Swapping residues in a nanobody against a pyrimidine/purine nucleoside phosphorylase

The target is pyrimidine/purine nucleoside phosphorylase from Gallionellaceae: MSDRIDNVSVGKKSNVFFDGKCVSHSVFFPDGSRKTVGVVLPNSKLTFNVGAPELMEITAGSCSVKIAGEAAFNTYAAGSSFKVAENSSFDIHTGADAVDYVCSFG

The starting nanobody, numbered sequentially rather than by an antibody scheme: QVQLVESGGGLVQPGGSLRLSCVASGFTSNDAMMNWFRQAPGKEREFVAGVVVIYDKLYYADSVKGRFTVSRDDAKNTVYLQMNSLKPEDTGVYYCKRVDFNTNRPLWGQGTQVTVSS

Folding the sequences together gives this model.
């Protein structure tokens, strides 16, 4: 898996959630699409409500995620991903390490 | 109440020009992107051009570069698509799309028909 995204513009304004427990930046592709690249800080238990469908790719660390409608939390480590349906939600729990991610929309 | 209203479509001959407007109402933030898409009969919507509003960063599909220009009038909350050197292949319904970065929820306008025919 590549350690970088090439040929994008990066928004300098950060997206800050949950009093700074999750921070991301928007990246803009030449085809008019957008992703975010971000981090969930250690020892965080967060609930995200999703608008457009999302693909969450974990790029560093490990987290536990429960997607609304699923029975249990599952572990996602670097190189794994999960999808969240339009207008749904997920809980994400981090342990002692921060978790890096790339989020795609649509 | 938030909405997007496109206008400016019509029938034009090849080589002609049209200017589309997308009026955005009810929005309070420039932390967003505004894109034009088009859909020909029997095909999927395709990206045409757009702007990341907060940065005034413009994007164009390869098929329209040099012919189409995106511009803005912030006083009127309007994004324009100037379409020059129109070709039959540009025919379709043109949609305005906005995504606010705080919700990541897309909003689409109703569309405006552009027909390029001799």

All structures and binding effects here are computed, and none has been measured.

Round 1. The swap is T103I in the binder's CDR3, and predicted binding worsens. T103 only grazes target G51, and I103 makes no consistent contact with the target. The extra hydrophobic bulk apparently finds nothing to rest against, though so small a contact change doesn't really explain the drop. The starting design stays as the parent, meaning the best design so far, on which the next swap is made.

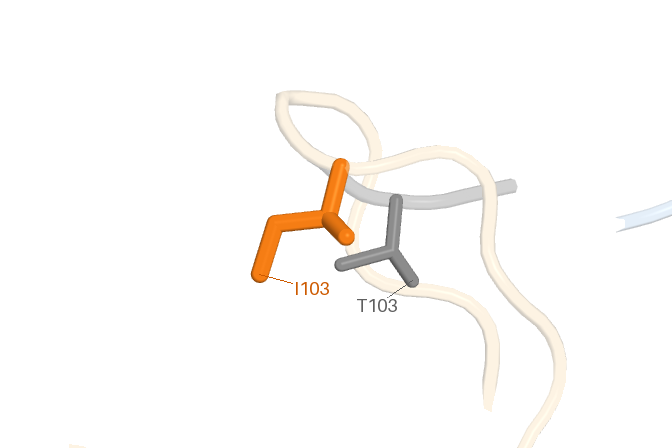
T103I, with the old side chain in gray and the new one in orange; target residues, blue in the close-ups, are too distant to be drawn here. Dashes in these pictures mark polar contacts in a single prediction; the text follows the consensus of the predictions, so the two can differ.

Round 2. Under Y55K, in CDR2, modelled binding is severely impaired. The binder's Y55 packs against target G11 and F28 and hydrogen-bonds to the backbone of target K12 and K13. The lysine variant can't be placed on the target with any confidence, so its contacts are unknown. A flexible, positive chain is probably a poor substitute for a flat ring, especially beside a loop that already carries lysines. Y55 stays.

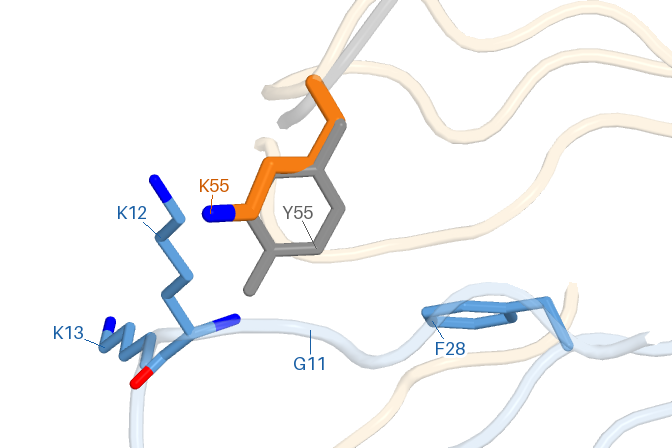
Y55K laid onto the parent's pose, with target G11, K12, K13 and F28.

Round 3. Predicted affinity after D31E, in CDR1, goes up. The binder's D31 only brushes target K13 and N15, whereas E31 packs against K13 and forms a salt bridge with it. The charge is the same, so the extra methylene likely supplies the reach that was missing. Elsewhere, binder M33 picks up target S33, and binder Y59 gains a hydrogen bond to the backbone of target F28. Binder Y55 loses its bond to the K12 backbone, and binder P106 comes off target A52. D31E becomes the parent.

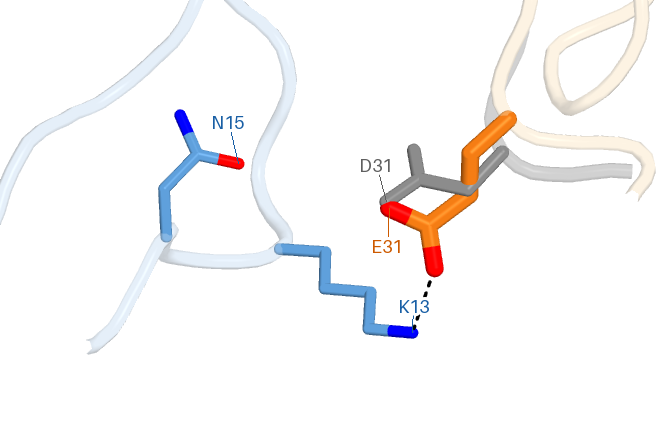
D31E with target K13 and N15.

Round 4. Carrying F101V in CDR3, the binder is predicted to bind far worse than the parent. Its F101 lies against target F28 and R34, both on strands, and an aromatic ring suits a neighboring ring and an arginine alike. With valine, no reliable bound arrangement emerges. My inference is that a short, branched side chain can't cover that surface, even though it is hydrophobic. The parent keeps F101.

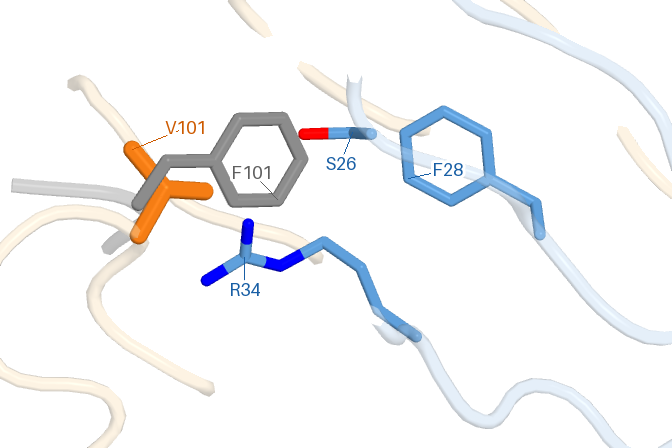
F101V with target S26, F28 and R34.

Round 5. In the F101Y variant, computed recognition of the target is much poorer than in the parent. Y101 still packs on target F28 and R34, and binder Y55 even recovers its bond to the target K12 backbone, so the contacts don't account for the loss. Perhaps the added hydroxyl is crowded, or is shielded from water without a partner. Being aromatic is evidently not enough here, and the swap is dropped.

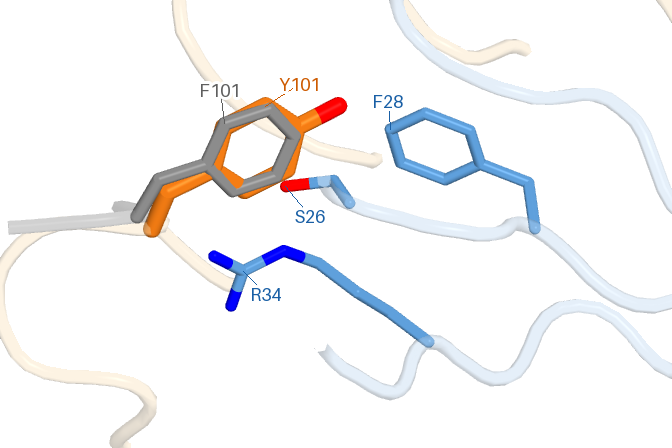
F101Y with target S26, F28 and R34.

Round 6. The swap is N35G, in CDR1, and binding is predicted to weaken. The binder's N35 hydrogen-bonds to the backbone of target G32, while glycine has no side chain to offer and makes no lasting contact. The M33 and Y59 contacts gained in round 3 also disappear, although Y55 regains its K12 bond. The asparagine may help hold the neighboring residues in register on the target. N35 is retained.

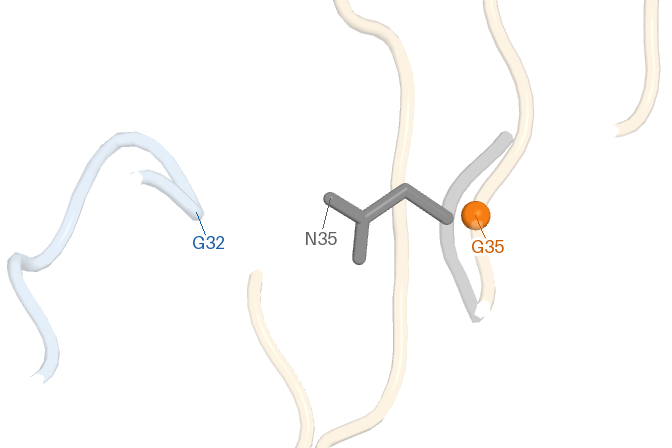
N35G with target G32.

Round 7. With E31L, modelled binding is impaired. The binder's E31 both packs on target K13 and pairs with its charge, but L31 holds no stable contact. The rest of the interface reverts too: binder Y55 and P106 return to target K12 and A52, and the round 3 gains at M33 and Y59 vanish. Leucine is about the size of glutamate, which suggests that the charge matters as well as the reach. E31 stays.

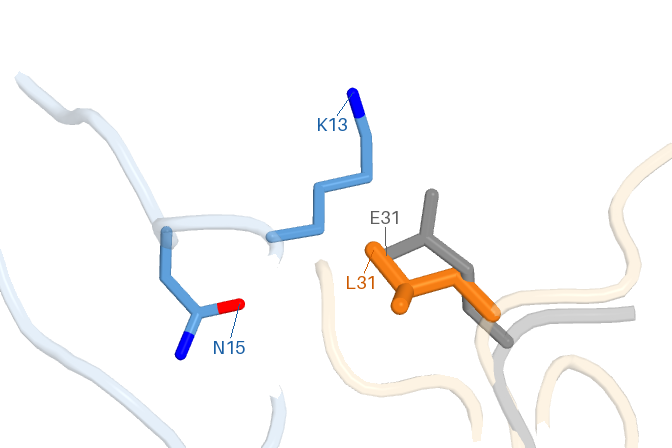
E31L with target K13 and N15.

Round 8. Expected affinity after M33K, in CDR1, falls sharply. The binder's M33 nestles against target F28, G32 and S33, and the lysine variant has no trustworthy pose to inspect. Both side chains are long and flexible, but lysine ends in a charge. Burying that charge against a phenylalanine, with target R34 nearby, would plausibly be costly. The parent is unchanged.

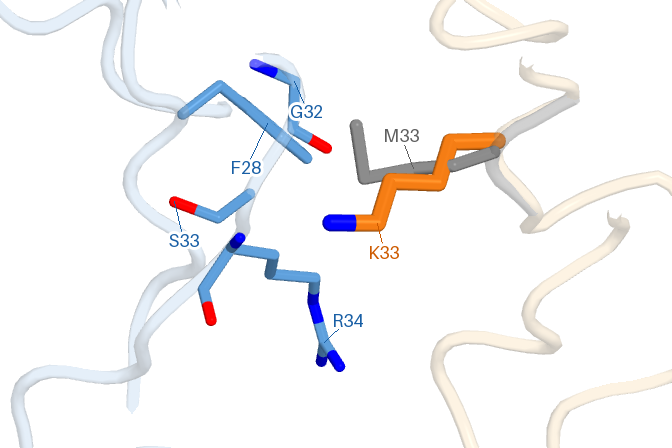
M33K laid onto the parent's pose, with target F28, G32, S33 and R34.

Round 9. Carrying F101T, the binder does far worse than the parent in predicted binding. T101 still packs on target R34 and hydrogen-bonds to it through its own backbone, but it loses the contact F101 has with target F28. Binder M33 gains packing on R34, while binder E31 stops packing on target K13. Taken with valine and tyrosine, this suggests that the site wants both the size of a ring and a nonpolar tip. F101 stays.

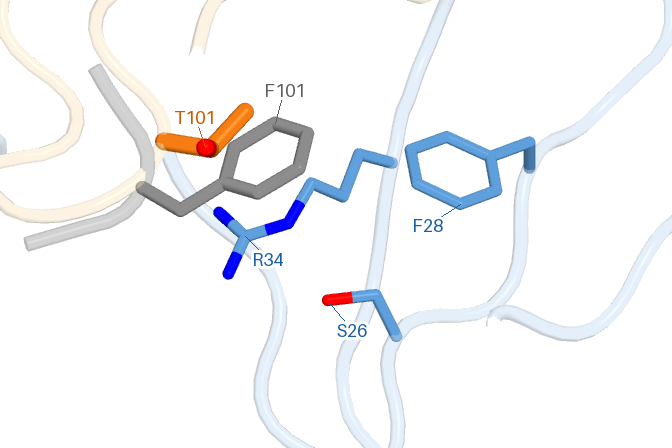
F101T with target S26, F28 and R34.

Round 10. In the Y55F variant, predicted recognition is much poorer. The ring still lies against target G11 and F28, but the hydrogen bond to the target K13 backbone is gone. Binder M33 also loses target S33, and binder Y59 loses its bond to the F28 backbone. Only a hydroxyl has been removed, so that group probably anchors CDR2 to the target loop. Together with Y55K, this argues for needing ring and hydroxyl together, and tyrosine is kept.

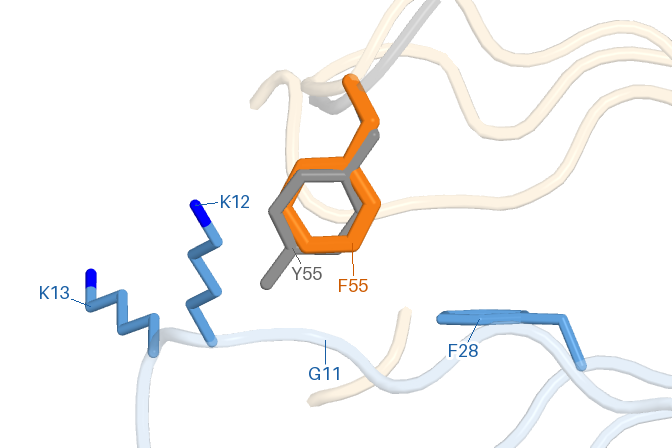
Y55F with target G11, K12, K13 and F28.

Round 11. The swap is V52I, in CDR2, and computed binding worsens. Either side chain packs on target F28, so the added carbon brings no new partner. Meanwhile the contact between binder M33 and target S33 goes, as does the bond from binder Y59 to the F28 backbone. It looks as though valine already fills the space and anything larger nudges its neighbors. The parent keeps V52.

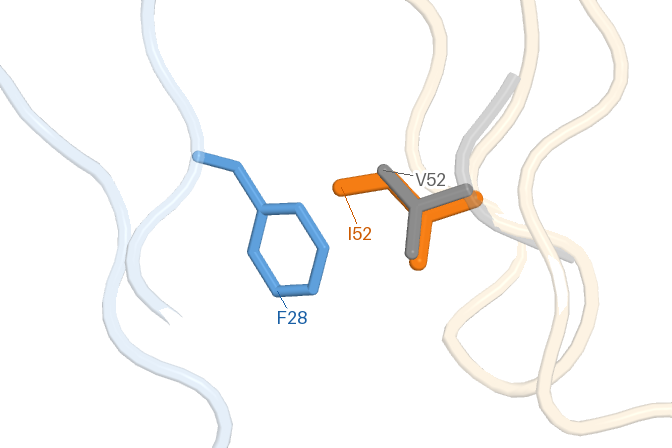
V52I with target F28.

Round 12. Under K57I, also in CDR2, predicted binding improves. The binder's K57 just skims target S9, and I57 lightly touches both S9 and F28. Such faint contacts explain little. A nonpolar side chain may sit better at the edge of the F28 patch, or it may help to remove a positive charge facing a surface that carries K12, K13 and R34. The new parent is D31E/K57I.

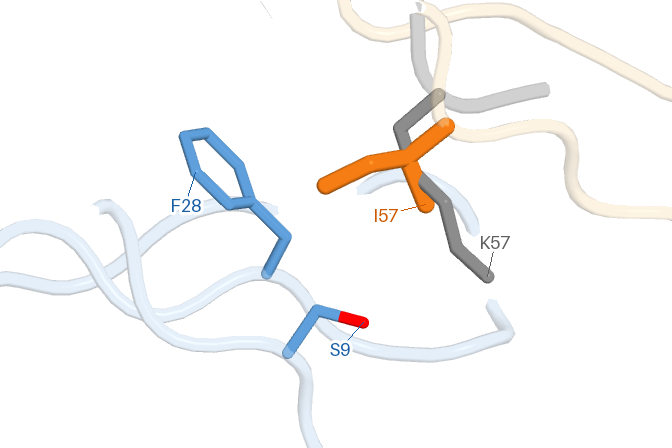
K57I with target S9 and F28.

Round 13. Modelled affinity after E31D is reduced. This restores the binder's original aspartate, which makes no persistent target contact, and the salt bridge from E31 to target K13 is lost. Binder R105 also stops packing on target G51. The result mirrors round 3 with I57 now present, supporting the idea that aspartate has a suitable charge but is too short. E31 stays.

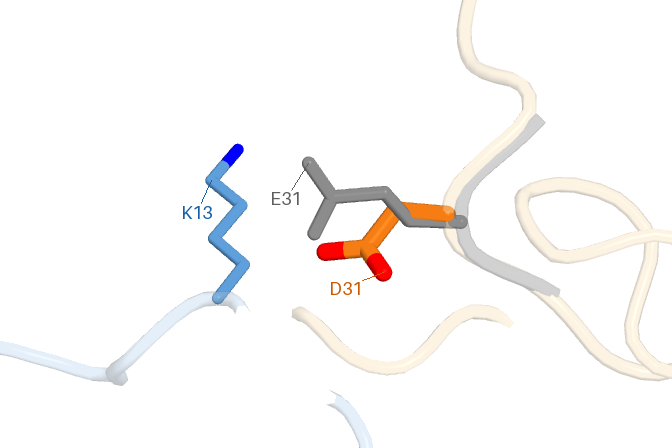
E31D with target K13.

Round 14. Carrying E31L on the D31E/K57I background, the binder is predicted to bind far worse than the parent. L31 only grazes target K13 and cannot replace the salt bridge, and binder M33 loses its packing on target S33. The direction matches round 7, though the contacts don't say why the penalty is larger. Glutamate, the only residue tried here with both length and negative charge, is retained.

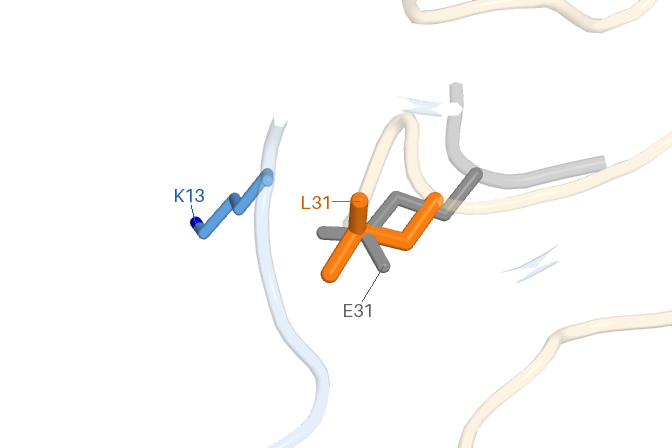
E31L with target K13.

Round 15. In the R105L variant, a CDR3 change, computed recognition is better than in the parent. The binder's R105 packs on target G51 and hydrogen-bonds to target N87. L105 gives up that bond but packs against target G51, A52 and E86. A hydrogen bond near the solvent often earns little, because water can make it too, so a compact nonpolar fit against these loops may be worth more. The swap also removes another positive charge. D31E/K57I/R105L becomes the parent.

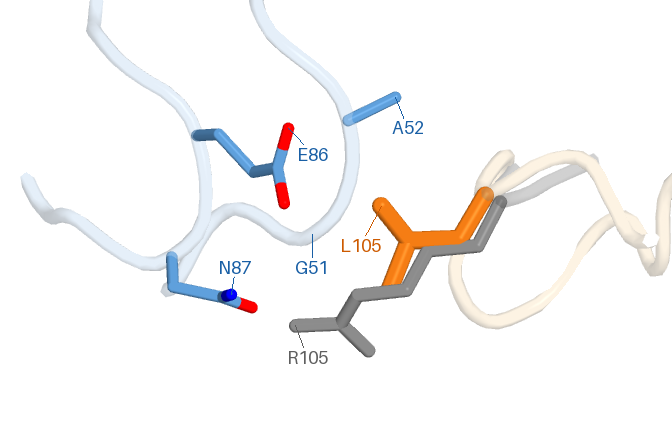
R105L with target G51, A52, E86 and N87.

Round 16. The swap is V52F, and predicted binding worsens greatly. F52 keeps the contact with target F28 and adds target G32, but binder M33 comes off F28 and binder Y55 loses its bond to the target K13 backbone. The ring seems to make room for itself at the expense of more valuable interactions. That fits the milder loss with isoleucine, and V52 stays.

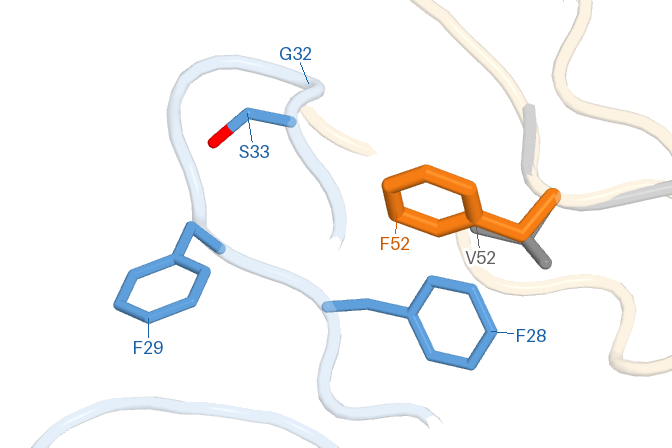
V52F with target F28, F29, G32 and S33.

The best design overall is D31E/K57I/R105L, which has a confidently modelled interface and is predicted to bind far better than the starting nanobody.

Its sequence is: QVQLVESGGGLVQPGGSLRLSCVASGFTSNEAMMNWFRQAPGKEREFVAGVVVIYDILYYADSVKGRFTVSRDDAKNTVYLQMNSLKPEDTGVYYCKRVDFNTNLPLWGQGTQVTVSS

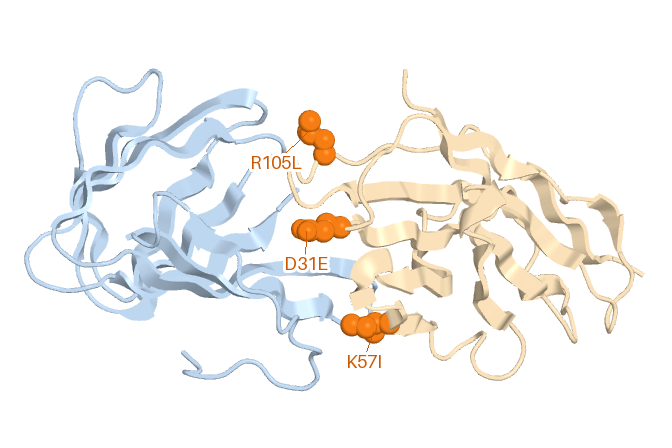
The whole final complex, with the target in pale blue, the binder in pale orange and the side chains changed from the start as orange spheres.

So what does this target want? The predictions favor a close, largely nonpolar fit around target F28, supplied by binder M33, V52, Y55, Y59 and F101. Among the residues tried, that means uncharged methionine at 33, small valine at 52, tyrosine at 55 for both its ring and its bond to the target K13 backbone, and plain phenylalanine at 101 to span target F28 and R34.

Around that core, they favor binder E31 reaching target K13, binder N35 bonding to the target G32 backbone, isoleucine at 57, and leucine at 105 against target G51, A52 and E86. Threonine is preferred to isoleucine at 103, where the final model shows a backbone-to-backbone bond with target A52. Binder F47 on target D31 and G32, and binder N104 on target R34 and F105, also contribute contacts, but like Y59 they are never varied.

The predictions argue against lysine at binder positions 33 or 55, extra bulk at 52, a smaller or hydroxylated side chain at 101, a shorter or uncharged one at 31, and removing the polar groups of N35 or Y55.